Computed substitutions in a minibinder against a dihydroneopterin aldolase

The target is 7,8-dihydroneopterin aldolase from Persicobacteraceae, an enzyme of folate biosynthesis; the chain modelled may be one domain of it. The binder is a 67-residue minibinder with five strands and one helix. Every structure and every effect on binding described here was computed by a prediction model, and none was measured in a laboratory.

Target sequence: MGKICLEGLEFFAYHGYFEEERKIGNKYGVDIVVDTDFDYGAKHDDLDGTVNYMVLYDIIKEEMSMPSKLLENVGKRIIERVFSRFATAKNVCLSIAKFNPPIGGICSRAKIVIDEERPKPEERTKNDRKPEKAVNEHYGLPDLPEEKDIKVPEEAKSSGYSMLEELCE
Starting binder sequence: GREIYIYIFDLDGDAPTFYNIKRNHFDFVKPEELLSNPDYQIVSLRRFKDEKGRNKALVTIIKDYPQ

This is the structural model for those sequences.
């Protein structure tokens, strides 16, 4: 039993629960570890006997390019394709991190981690139930200018190629 | 040092427009170019409507630079 790993993958992608997140985009980091029996490939120097990490990369790149509201949804799509493509894959541990998430404070990364064993056929629909909605909705942002306090500069209204020469402190 | 930038992004428009509400440094950059740069850190993102009902986002970013 061995592991095939891709570490430190980076993508610019357009995931996010809020529309403004999906329009602005953000940088994402991805790490993946696939538990697999590659003994045949290792013994015979045969790429077909192991997990081809170039194919693994392509799966991740493709799924990361399709926006989702939840990183968990992207992660489940990746893992499903990995199991579908690589019959020898027994376990996948996947992390997806949003860099500098816009949560109202300095935060380097918001990360999800999915550690999943290859599902048995009869178990795939067992937990497809919508949970009850969360009750706490008072998660506030820091004090920021309100809409009524925000002015659009004259330069922005005129096509936006005008430049201000002074930097923010 | 550290600078705080407050930008406006047009959610209904075709191109990003970044305007500093508190400071005068003004850039027209794609969000990908700005947010891929490790010197810039997004802090918050807040949706609002302007006077004409257009959908905008208020983007708060910090920039670290030498000295």
């Amino acid at each position: 039993m061995g592991k095939i790993c891709l570490e430190g993958l980076e993508f610019f992608a357009y995931h996010g629960y809020f529309e403004e997140e999906r329009k602005i985009g953000n940088k994402y980091g991805v790490d993946i570890v696939v538990d697999t029996d590659f003994d045949y490939g290792a013994k015979h120097d045969d790429l077909d006997g192991t997990v081809n990490y170039m194919v693994l990369y392509d799966i991740i790149k493709e799924e990361m390019s399709m926006p989702s509201k939840l990183l968990e949804n992207v992660g489940k799509r990746i893992i499903e394709r990995v199991f579908s493509r690589f019959a020898t894959a027994k376990n996948v541990c996947l992390s997806i991190a949003k860099f500098n998430p816009p949560i109202g404070g300095i935060c380097s990364r918001a990360k999800i981690v999915i550690d999943e064993e290859r599902p048995k056929p009869e178990e795939r629909t067992k937990n497809d139930r919508k949970p009850e909605k969360a009750v706490n909705e008072h998660y506030g942002l820091p004090d920021l200018p309100e809409e009524k306090d925000i002015k659009v500069p004259e330069e922005a209204k005129s096509s936006g190629y005008s430049m201000l020469e002074e930097l923010c402190e | 040092g550290r600078e705080i930038y407050i930008y406006i992004f047009d959610l209904d428009g075709d191109a990003p427009t970044f305007y500093n509400i508190k400071r005068n440094h003004f850039d027209f950059v794609k969000p990908e170019e700005l947010l891929s740069n490790p010197d810039y850190q997004i802090v918050s993102l807040r949706r609002f409507k302007d006077e004409k009902g257009r959908n905008k986002a208020l983007v708060t970013i910090i920039k670290d630079y030498p000295q």

The site on the target has three parts. One is a helical stretch carrying the acidic residues Glu19, Glu20 and Glu21, followed by Lys23 and Ile24. Beside it lie strand residues, among them Phe12 and Lys27. The third is a loop from Asn100 to Ser108, containing Pro102, Ile103, Gly104, Gly105 and Ile106. In the starting model, binder strand 4 ran along this loop while the binder helix covered Phe12 and Ile24.

1. The first trial combined p.Glu32Pro in the binder helix with p.Ile42Leu and p.Arg46Lys in strand 4. Glu32 had lain against target Phe12 and Ile42 against target Pro102, while Arg46 had no steady target contact. Scored p.Glu32Pro, p.Ile42Leu and p.Arg46Lys together. Verdict: a plain predicted gain, so all three were carried forward into the working design. Pro32 and Leu42 kept their predecessors' partners, Lys46 still touched nothing, and the binder's pose shifted. Replacing a charged side chain with a nonpolar one beside Phe12 may have helped, but the three effects cannot be separated.

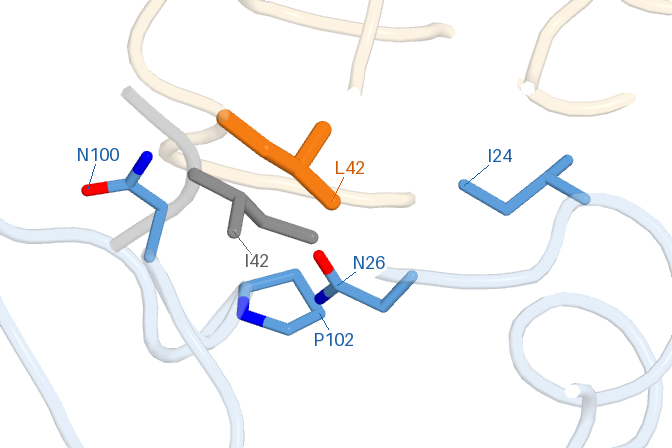
Close-up of p.Ile42Leu, with the old side chain in gray, the new one in orange, and target residues Ile24, Asn26, Asn100 and Pro102 in blue. In every panel, a dashed line is a polar contact in that particular model; a bond that most other predictions lack is treated as absent in the text.

2. Next came p.Phe9Tyr in strand 1 and p.Gln41Val in strand 4. Binder Phe9 had packed against target Lys23 and Ile24, and Gln41 against target Asn100. The predicted affinity of the binder for the target following this pair, with the working design as reference, decreased sharply, and the working design stood. The model no longer placed the binder with confidence, so no new contacts can be read. Both changes altered polarity at a contact, which may have contributed.

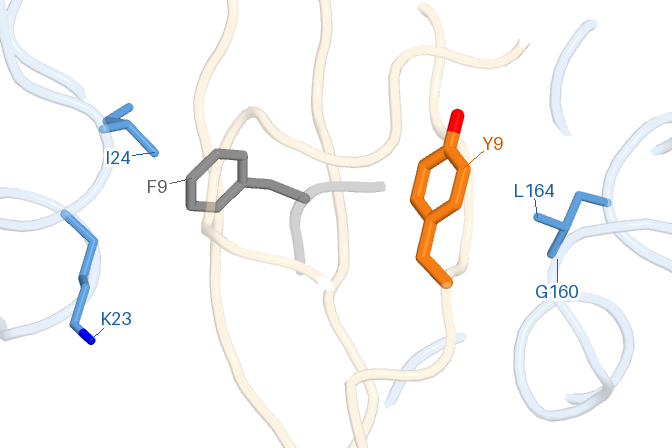
Close-up of p.Phe9Tyr laid onto the earlier design's pose, with target residues Lys23, Ile24, Gly160 and Leu164.

3. The third trial paired p.Lys22Trp in strand 2 with p.Leu42Thr in strand 4. Lys22 had no steady partner on the target; Leu42 sat against target Pro102. In the event of this pair, predicted affinity for the target would probably decrease, and by a large margin, so neither substitution was kept. The binder's placement became uncertain. Threonine is smaller and more polar than leucine, a plausible handicap beside a proline, though Trp22 could equally have been at fault.

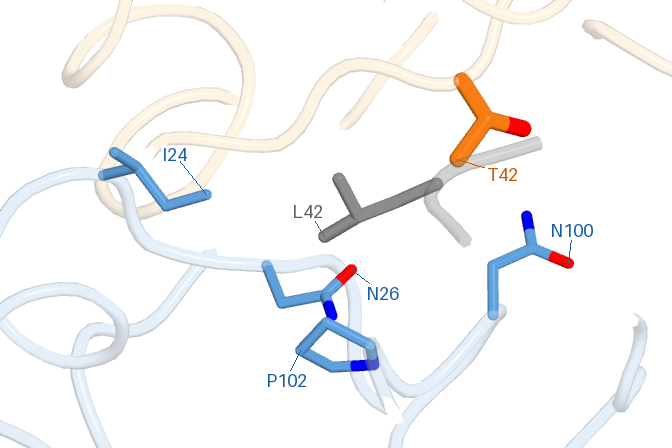
Close-up of p.Leu42Thr laid onto the earlier design's pose, with target residues Ile24, Asn26, Asn100 and Pro102.

4. Here p.Arg23Phe, in a binder loop, was joined to p.Pro31Glu at the helix. Arg23 had made no steady target contact, whereas Pro31 had rested on target Ile24. Summary line: p.Arg23Phe with p.Pro31Glu and predicted binding to the target. Direction: steeply downward, leaving the working design as it was. No reliable interface was returned. A negative charge facing Ile24 is a likely liability, but the trial does not isolate it from Phe23.

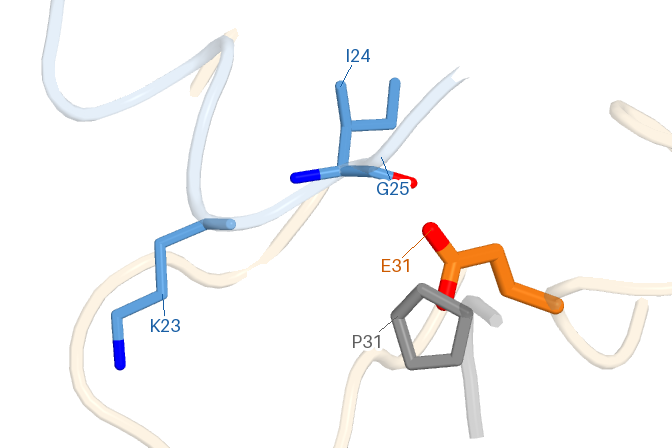
Close-up of p.Pro31Glu, with target residues Lys23, Ile24 and Gly25.

5. Three substitutions followed: p.Ile6Trp in strand 1, p.Asn24Tyr in a loop and p.Pro31Val in the helix. Of the old residues, only Pro31 had a steady contact, with target Ile24. With all three in place, the binder appeared in the model to underperform the working design, which was retained. The pose moved. Trp6 reached target Pro153, Tyr24 grazed Ser159, Val31 kept Ile24, and binder Phe9 gained Glu20, while binder Val43 lost its packing on Gly104. The contacts gained outnumbered those lost, so they do not explain the result.

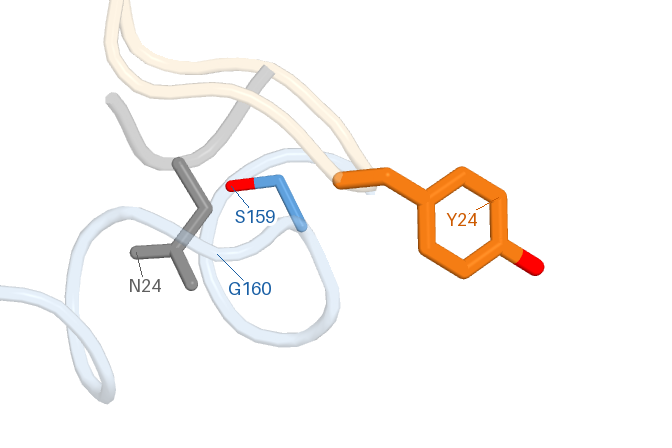
Close-up of p.Asn24Tyr, the old binder laid onto the new pose, with target residues Ser159 and Gly160.

6. The sixth trial brought together p.Phe26Leu in strand 3, p.Ser36Thr in the helix and p.Gln41Glu in strand 4. Phe26 had no steady target contact, Ser36 lightly touched target Phe12 and Lys27, and Gln41 packed against Asn100. Scored p.Phe26Leu, p.Ser36Thr and p.Gln41Glu together. Verdict: a large predicted loss, with nothing carried forward. The model could not settle on an interface. The new negative charge at position 41 is one possible cause among three changes.

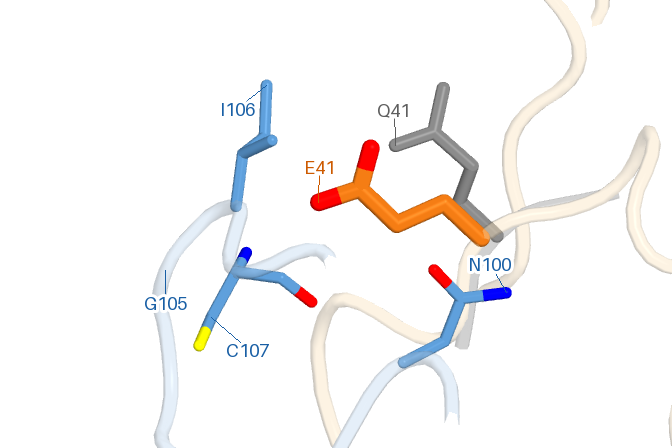
Close-up of p.Gln41Glu laid onto the earlier design's pose, with target residues Asn100, Gly105, Ile106 and Cys107.

7. In this trial p.Pro32Glu restored the starting residue in the helix, alongside p.Leu42Arg in strand 4. Pro32 had packed on target Phe12 and Leu42 on target Pro102. The predicted affinity of the binder for the target following the two, relative to the working design, decreased greatly, and the working design was unchanged. Again the pose was not trustworthy. As Glu32 had already been modelled against Phe12 in the starting design, the long, charged Arg42 is the likelier culprit, though this was not tested alone.

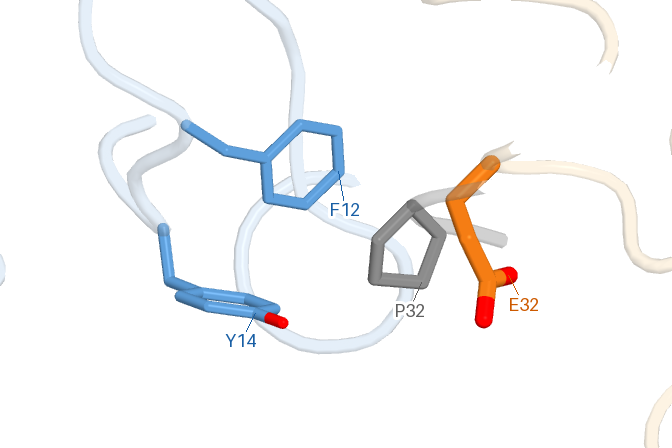
Close-up of p.Pro32Glu laid onto the earlier design's pose, with target residues Phe12 and Tyr14.

8. p.Phe9Tyr returned, now with p.Phe26Met in strand 3. As before, Phe9 packed on target Lys23 and Ile24, and Phe26 had no steady target partner. In the event of this pair, predicted affinity for the target would probably decrease, by a plain margin, so the working design remained in force. The pose shifted, Tyr9 made only faint contact with Lys23 and Ile24, and Met26 touched nothing steadily. The added hydroxyl may sit poorly beside Ile24, although Met26 could have contributed.

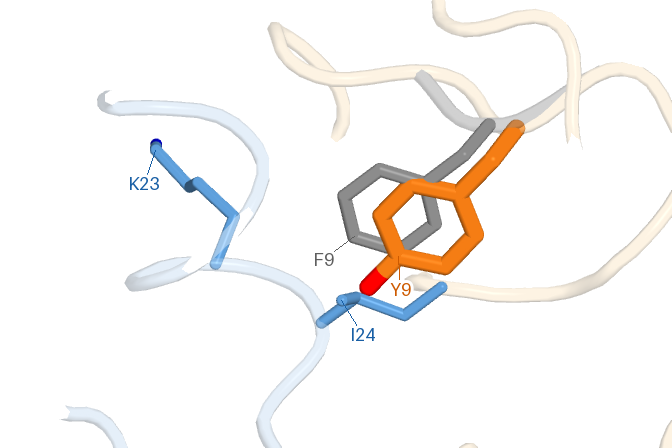
Close-up of p.Phe9Tyr, with target residues Lys23 and Ile24.

9. Trial nine placed asparagine at two sites, p.Arg2Asn in strand 1 and p.Tyr40Asn in strand 4. Arg2 had brushed target Ile106, and Tyr40 had brushed Asn100. Summary line: p.Arg2Asn with p.Tyr40Asn and predicted binding to the target. Direction: downward by a plain step, with neither retained. Both asparagines lacked steady contacts in a shifted pose. Binder Pro16 gained Lys23 and Ser36 gained Phe12, but Leu11 lost its backbone hydrogen bond to Lys23, Gln41 its packing on Asn100, and Val43 its backbone pairing with Ile103. Those losses probably outweighed the gains.

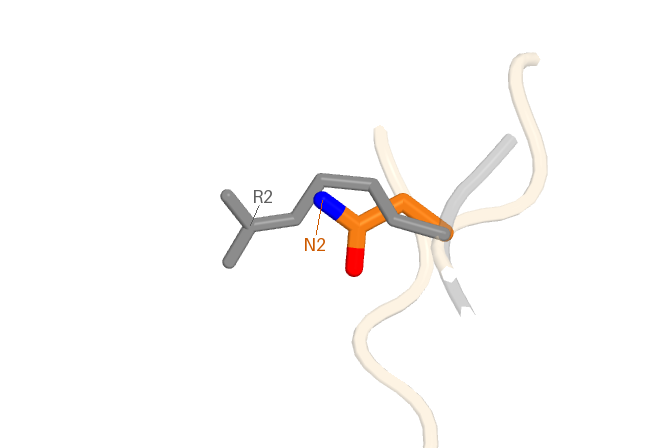
Close-up of p.Arg2Asn, the old binder laid onto the new pose, with no target residue close enough to be drawn.

10. Both substitutions in the tenth trial lay in strand 4: p.Gln41Ile and p.Phe48Trp. Gln41 had packed on target Asn100, and Phe48 on target Ile150 and Val152. With both in place, the binder appeared in the model to underperform the working design by a wide margin, and the latter was kept. No dependable contacts emerged. Ile41 gives up a polar side chain beside Asn100, which may matter, but the larger Trp48 is an equally open explanation.

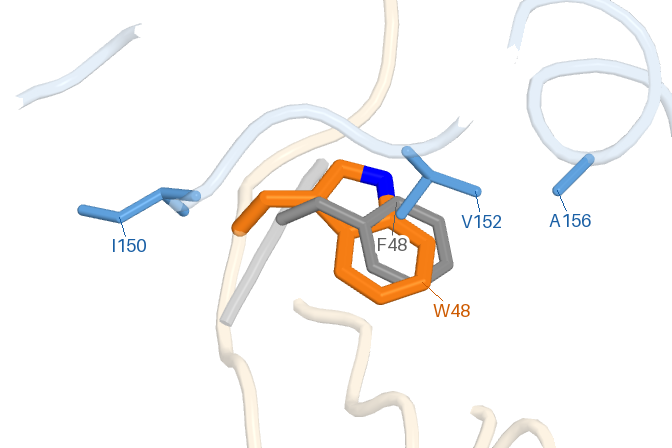
Close-up of p.Phe48Trp laid onto the earlier design's pose, with target residues Ile150, Val152 and Ala156.

11. Next were p.Ile21Phe in strand 2 and p.Leu42Ser in strand 4. Ile21 had packed on target Leu164, and Leu42 on Pro102. Scored p.Ile21Phe and p.Leu42Ser together. Verdict: a large predicted loss, and the working design stayed put. The interface was no longer confidently modelled. Serine offers little nonpolar surface to Pro102, a reasonable suspicion that the bulkier Phe21 prevents from being firm.

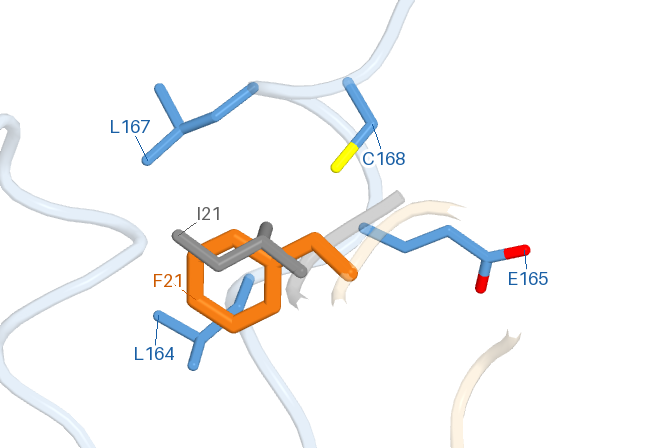
Close-up of p.Ile21Phe laid onto the earlier design's pose, with target residues Leu164, Glu165, Leu167 and Cys168.

12. The twelfth trial joined p.Ile8Ala in strand 1 to p.Phe18Tyr in strand 2. Ile8 had lightly touched target Leu164, and Phe18 had lightly touched Ile24. The predicted affinity of the binder for the target following the pair, against the working design, decreased plainly, so neither went forward. In the shifted pose Ala8 grazed Ala156 and Tyr18 still grazed Ile24. Alanine's smaller nonpolar surface may have cost something, but such faint contacts explain little.

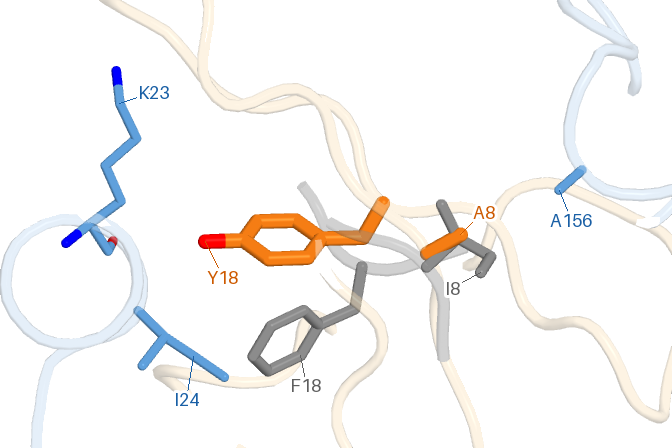
Close-up of p.Ile8Ala and p.Phe18Tyr, the old binder laid onto the new pose, with target residues Lys23, Ile24 and Ala156.

13. Here p.Val43Ile in strand 4 accompanied p.Ala57Val in strand 5. Val43 had paired through its backbone with target Ile103 and Gly104 and packed on Gly104 and Gly105; Ala57 had only brushed Glu20. In the event of this pair, predicted affinity for the target would probably increase, by a plain margin, and both entered the working design. Ile43 preserved the pairing and added Ile106, while Val57 packed on Glu20. Phe9, Leu11 and Pro16 also gained contacts, though Arg47 lost its salt bridge with Glu19. The larger nonpolar side chains probably filled space better.

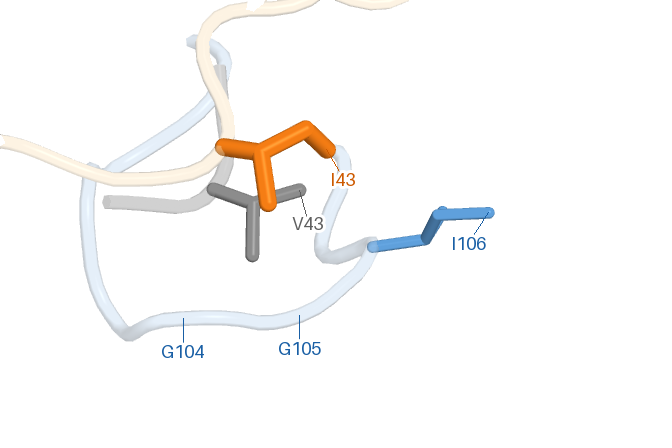
Close-up of p.Val43Ile, with target residues Gly104, Gly105 and Ile106.

14. Three substitutions came next: p.Lys30Glu in a loop, and p.Glu33Asp and p.Ser36Thr in the helix. Lys30 and Glu33 had no steady target contacts; Ser36 made a backbone hydrogen bond to target Lys27. Summary line: p.Lys30Glu, p.Glu33Asp and p.Ser36Thr and predicted binding to the target. Direction: none to speak of, and the working design was not replaced. Glu30 and Asp33 remained without partners. Thr36 packed on Phe12 in place of the listed hydrogen bond, an exchange that may have balanced out.

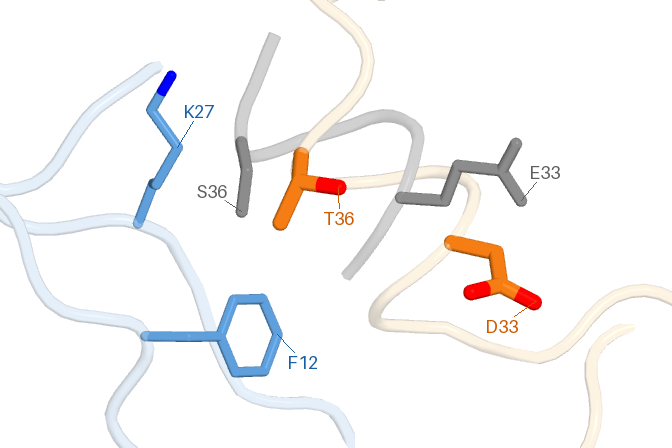
Close-up of p.Ser36Thr and p.Glu33Asp, with target residues Phe12 and Lys27.

15. The fifteenth trial held p.Ile6Leu in strand 1 and p.Phe26Asp in strand 3, neither old residue having a steady target contact. With both in place, the binder appeared in the model to underperform the working design plainly, and they were dropped. The new side chains also lacked partners, but the pose shifted: binder Val59 gained Ile24, while Leu35 lost Phe12 and Phe48 lost Val152. The lost packing may account for part of the decline; its origin is unclear from the contacts.

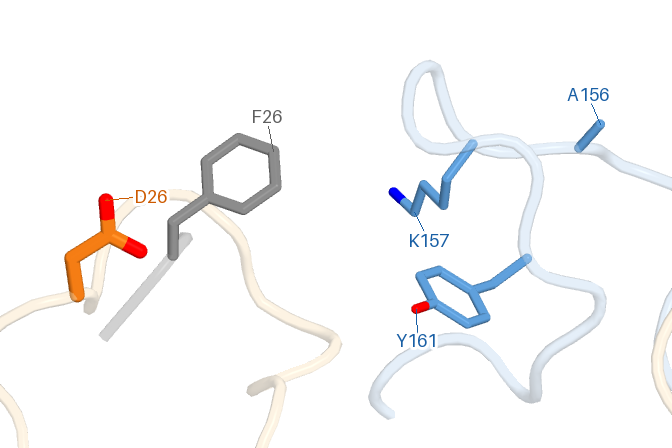
Close-up of p.Phe26Asp, with target residues Ala156, Lys157 and Tyr161.

16. p.Pro31Ile in the helix was then combined with p.Tyr40Lys in strand 4. Pro31 had packed on target Ile24, and Tyr40 had made a backbone hydrogen bond to Asn100. Scored p.Pro31Ile and p.Tyr40Lys together. Verdict: neutral by prediction, so the working design was left alone. Ile31 kept Ile24 and Lys40 kept the backbone bond, though Phe9 lost Glu20 and Ser36 lost its bond to Lys27. Keeping a nonpolar residue against Ile24 probably helped hold the level.

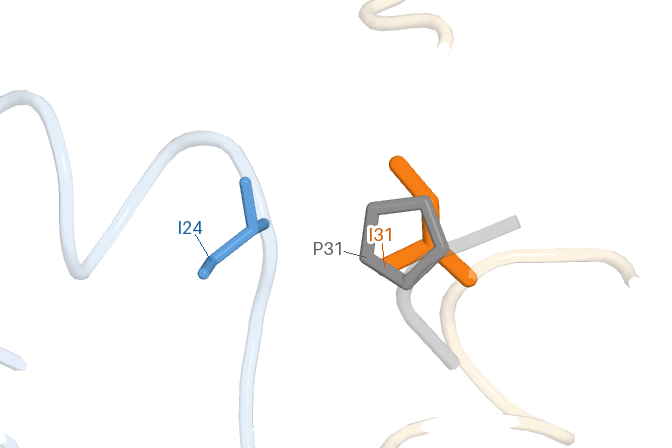
Close-up of p.Pro31Ile, with target residue Ile24.

17. The last trial combined p.Ala15Lys in a loop with p.Asp64Tyr in strand 5. Neither Ala15 nor Asp64 had a steady target contact. The predicted affinity of the binder for the target following the two, with the working design as reference, increased plainly, and both were adopted. Lys15 and Tyr64 themselves still met no target residue steadily. Elsewhere, the Gln41 side chain gained a hydrogen bond to the backbone of target Cys107, while Ser36 lost its backbone bond to Lys27. That exchange does not fully explain the gain.

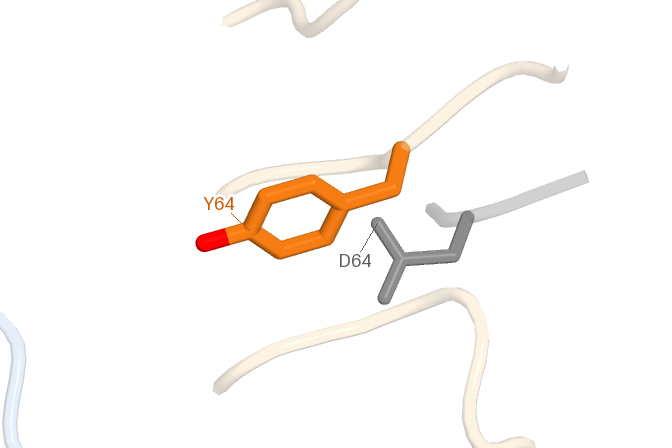
Close-up of p.Asp64Tyr, with no target residue close enough to be drawn.

The design leaving trial 17 was the overall best, predicted to bind far better than the starting design, with a confidently modelled interface.

Final binder sequence: GREIYIYIFDLDGDKPTFYNIKRNHFDFVKPPELLSNPDYQLISLKRFKDEKGRNKVLVTIIKYYPQ

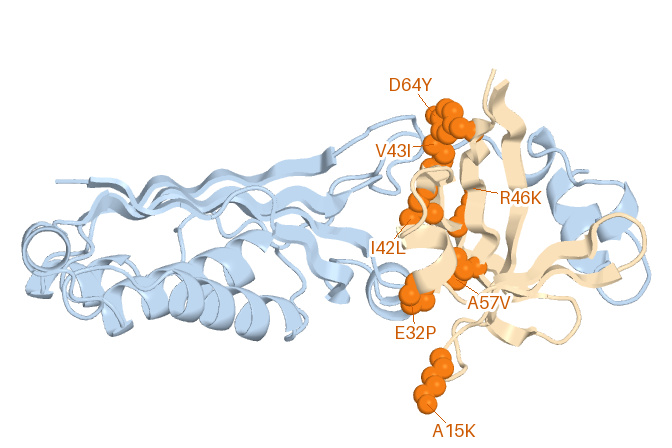
The whole final complex, with the target in pale blue, the binder in pale orange, and side chains that differ from the start as orange spheres.

Taken together, the predictions favor a nonpolar surface over target Ile24 and Phe12. Binder Phe9, Pro31, Pro32 and Leu35 supply it, with Leu45 reaching both Ile24 and Pro102. Tyrosine at position 9 accompanied a loss in both of its trials. At position 31, isoleucine was tolerated and glutamate came with a large loss; valine also appeared in a losing set, so nonpolar character alone is no guarantee.

Along the target's 100–108 loop, the predictions favor leucine at position 42, against Pro102, and isoleucine at 43, where backbone pairing with Ile103 and Gly104 is joined by side-chain packing. Threonine, arginine and serine at 42 all accompanied large losses, as did valine, glutamate and isoleucine at 41, where glutamine is best kept. Each had a partner substitution, so the pattern is suggestive, not proven. Facing the acidic helix, Arg47 forms a salt bridge with Glu20 and Val57 packs on the same residue; Arg47 was never varied, so its importance is inferred from contacts alone.

Positions away from the target also deserve care. Leucine, methionine and aspartate at 26 each appeared in a losing set, which makes Phe26 the cautious choice, while Lys15 and Tyr64 came with a gain that their own contacts do not explain. In short, the predictions favor nonpolar side chains over Ile24, Phe12 and Pro102, a glutamine near Asn100 and Cys107, and a positive charge for Glu20, and they advise against placing charge or added polarity in the nonpolar contacts.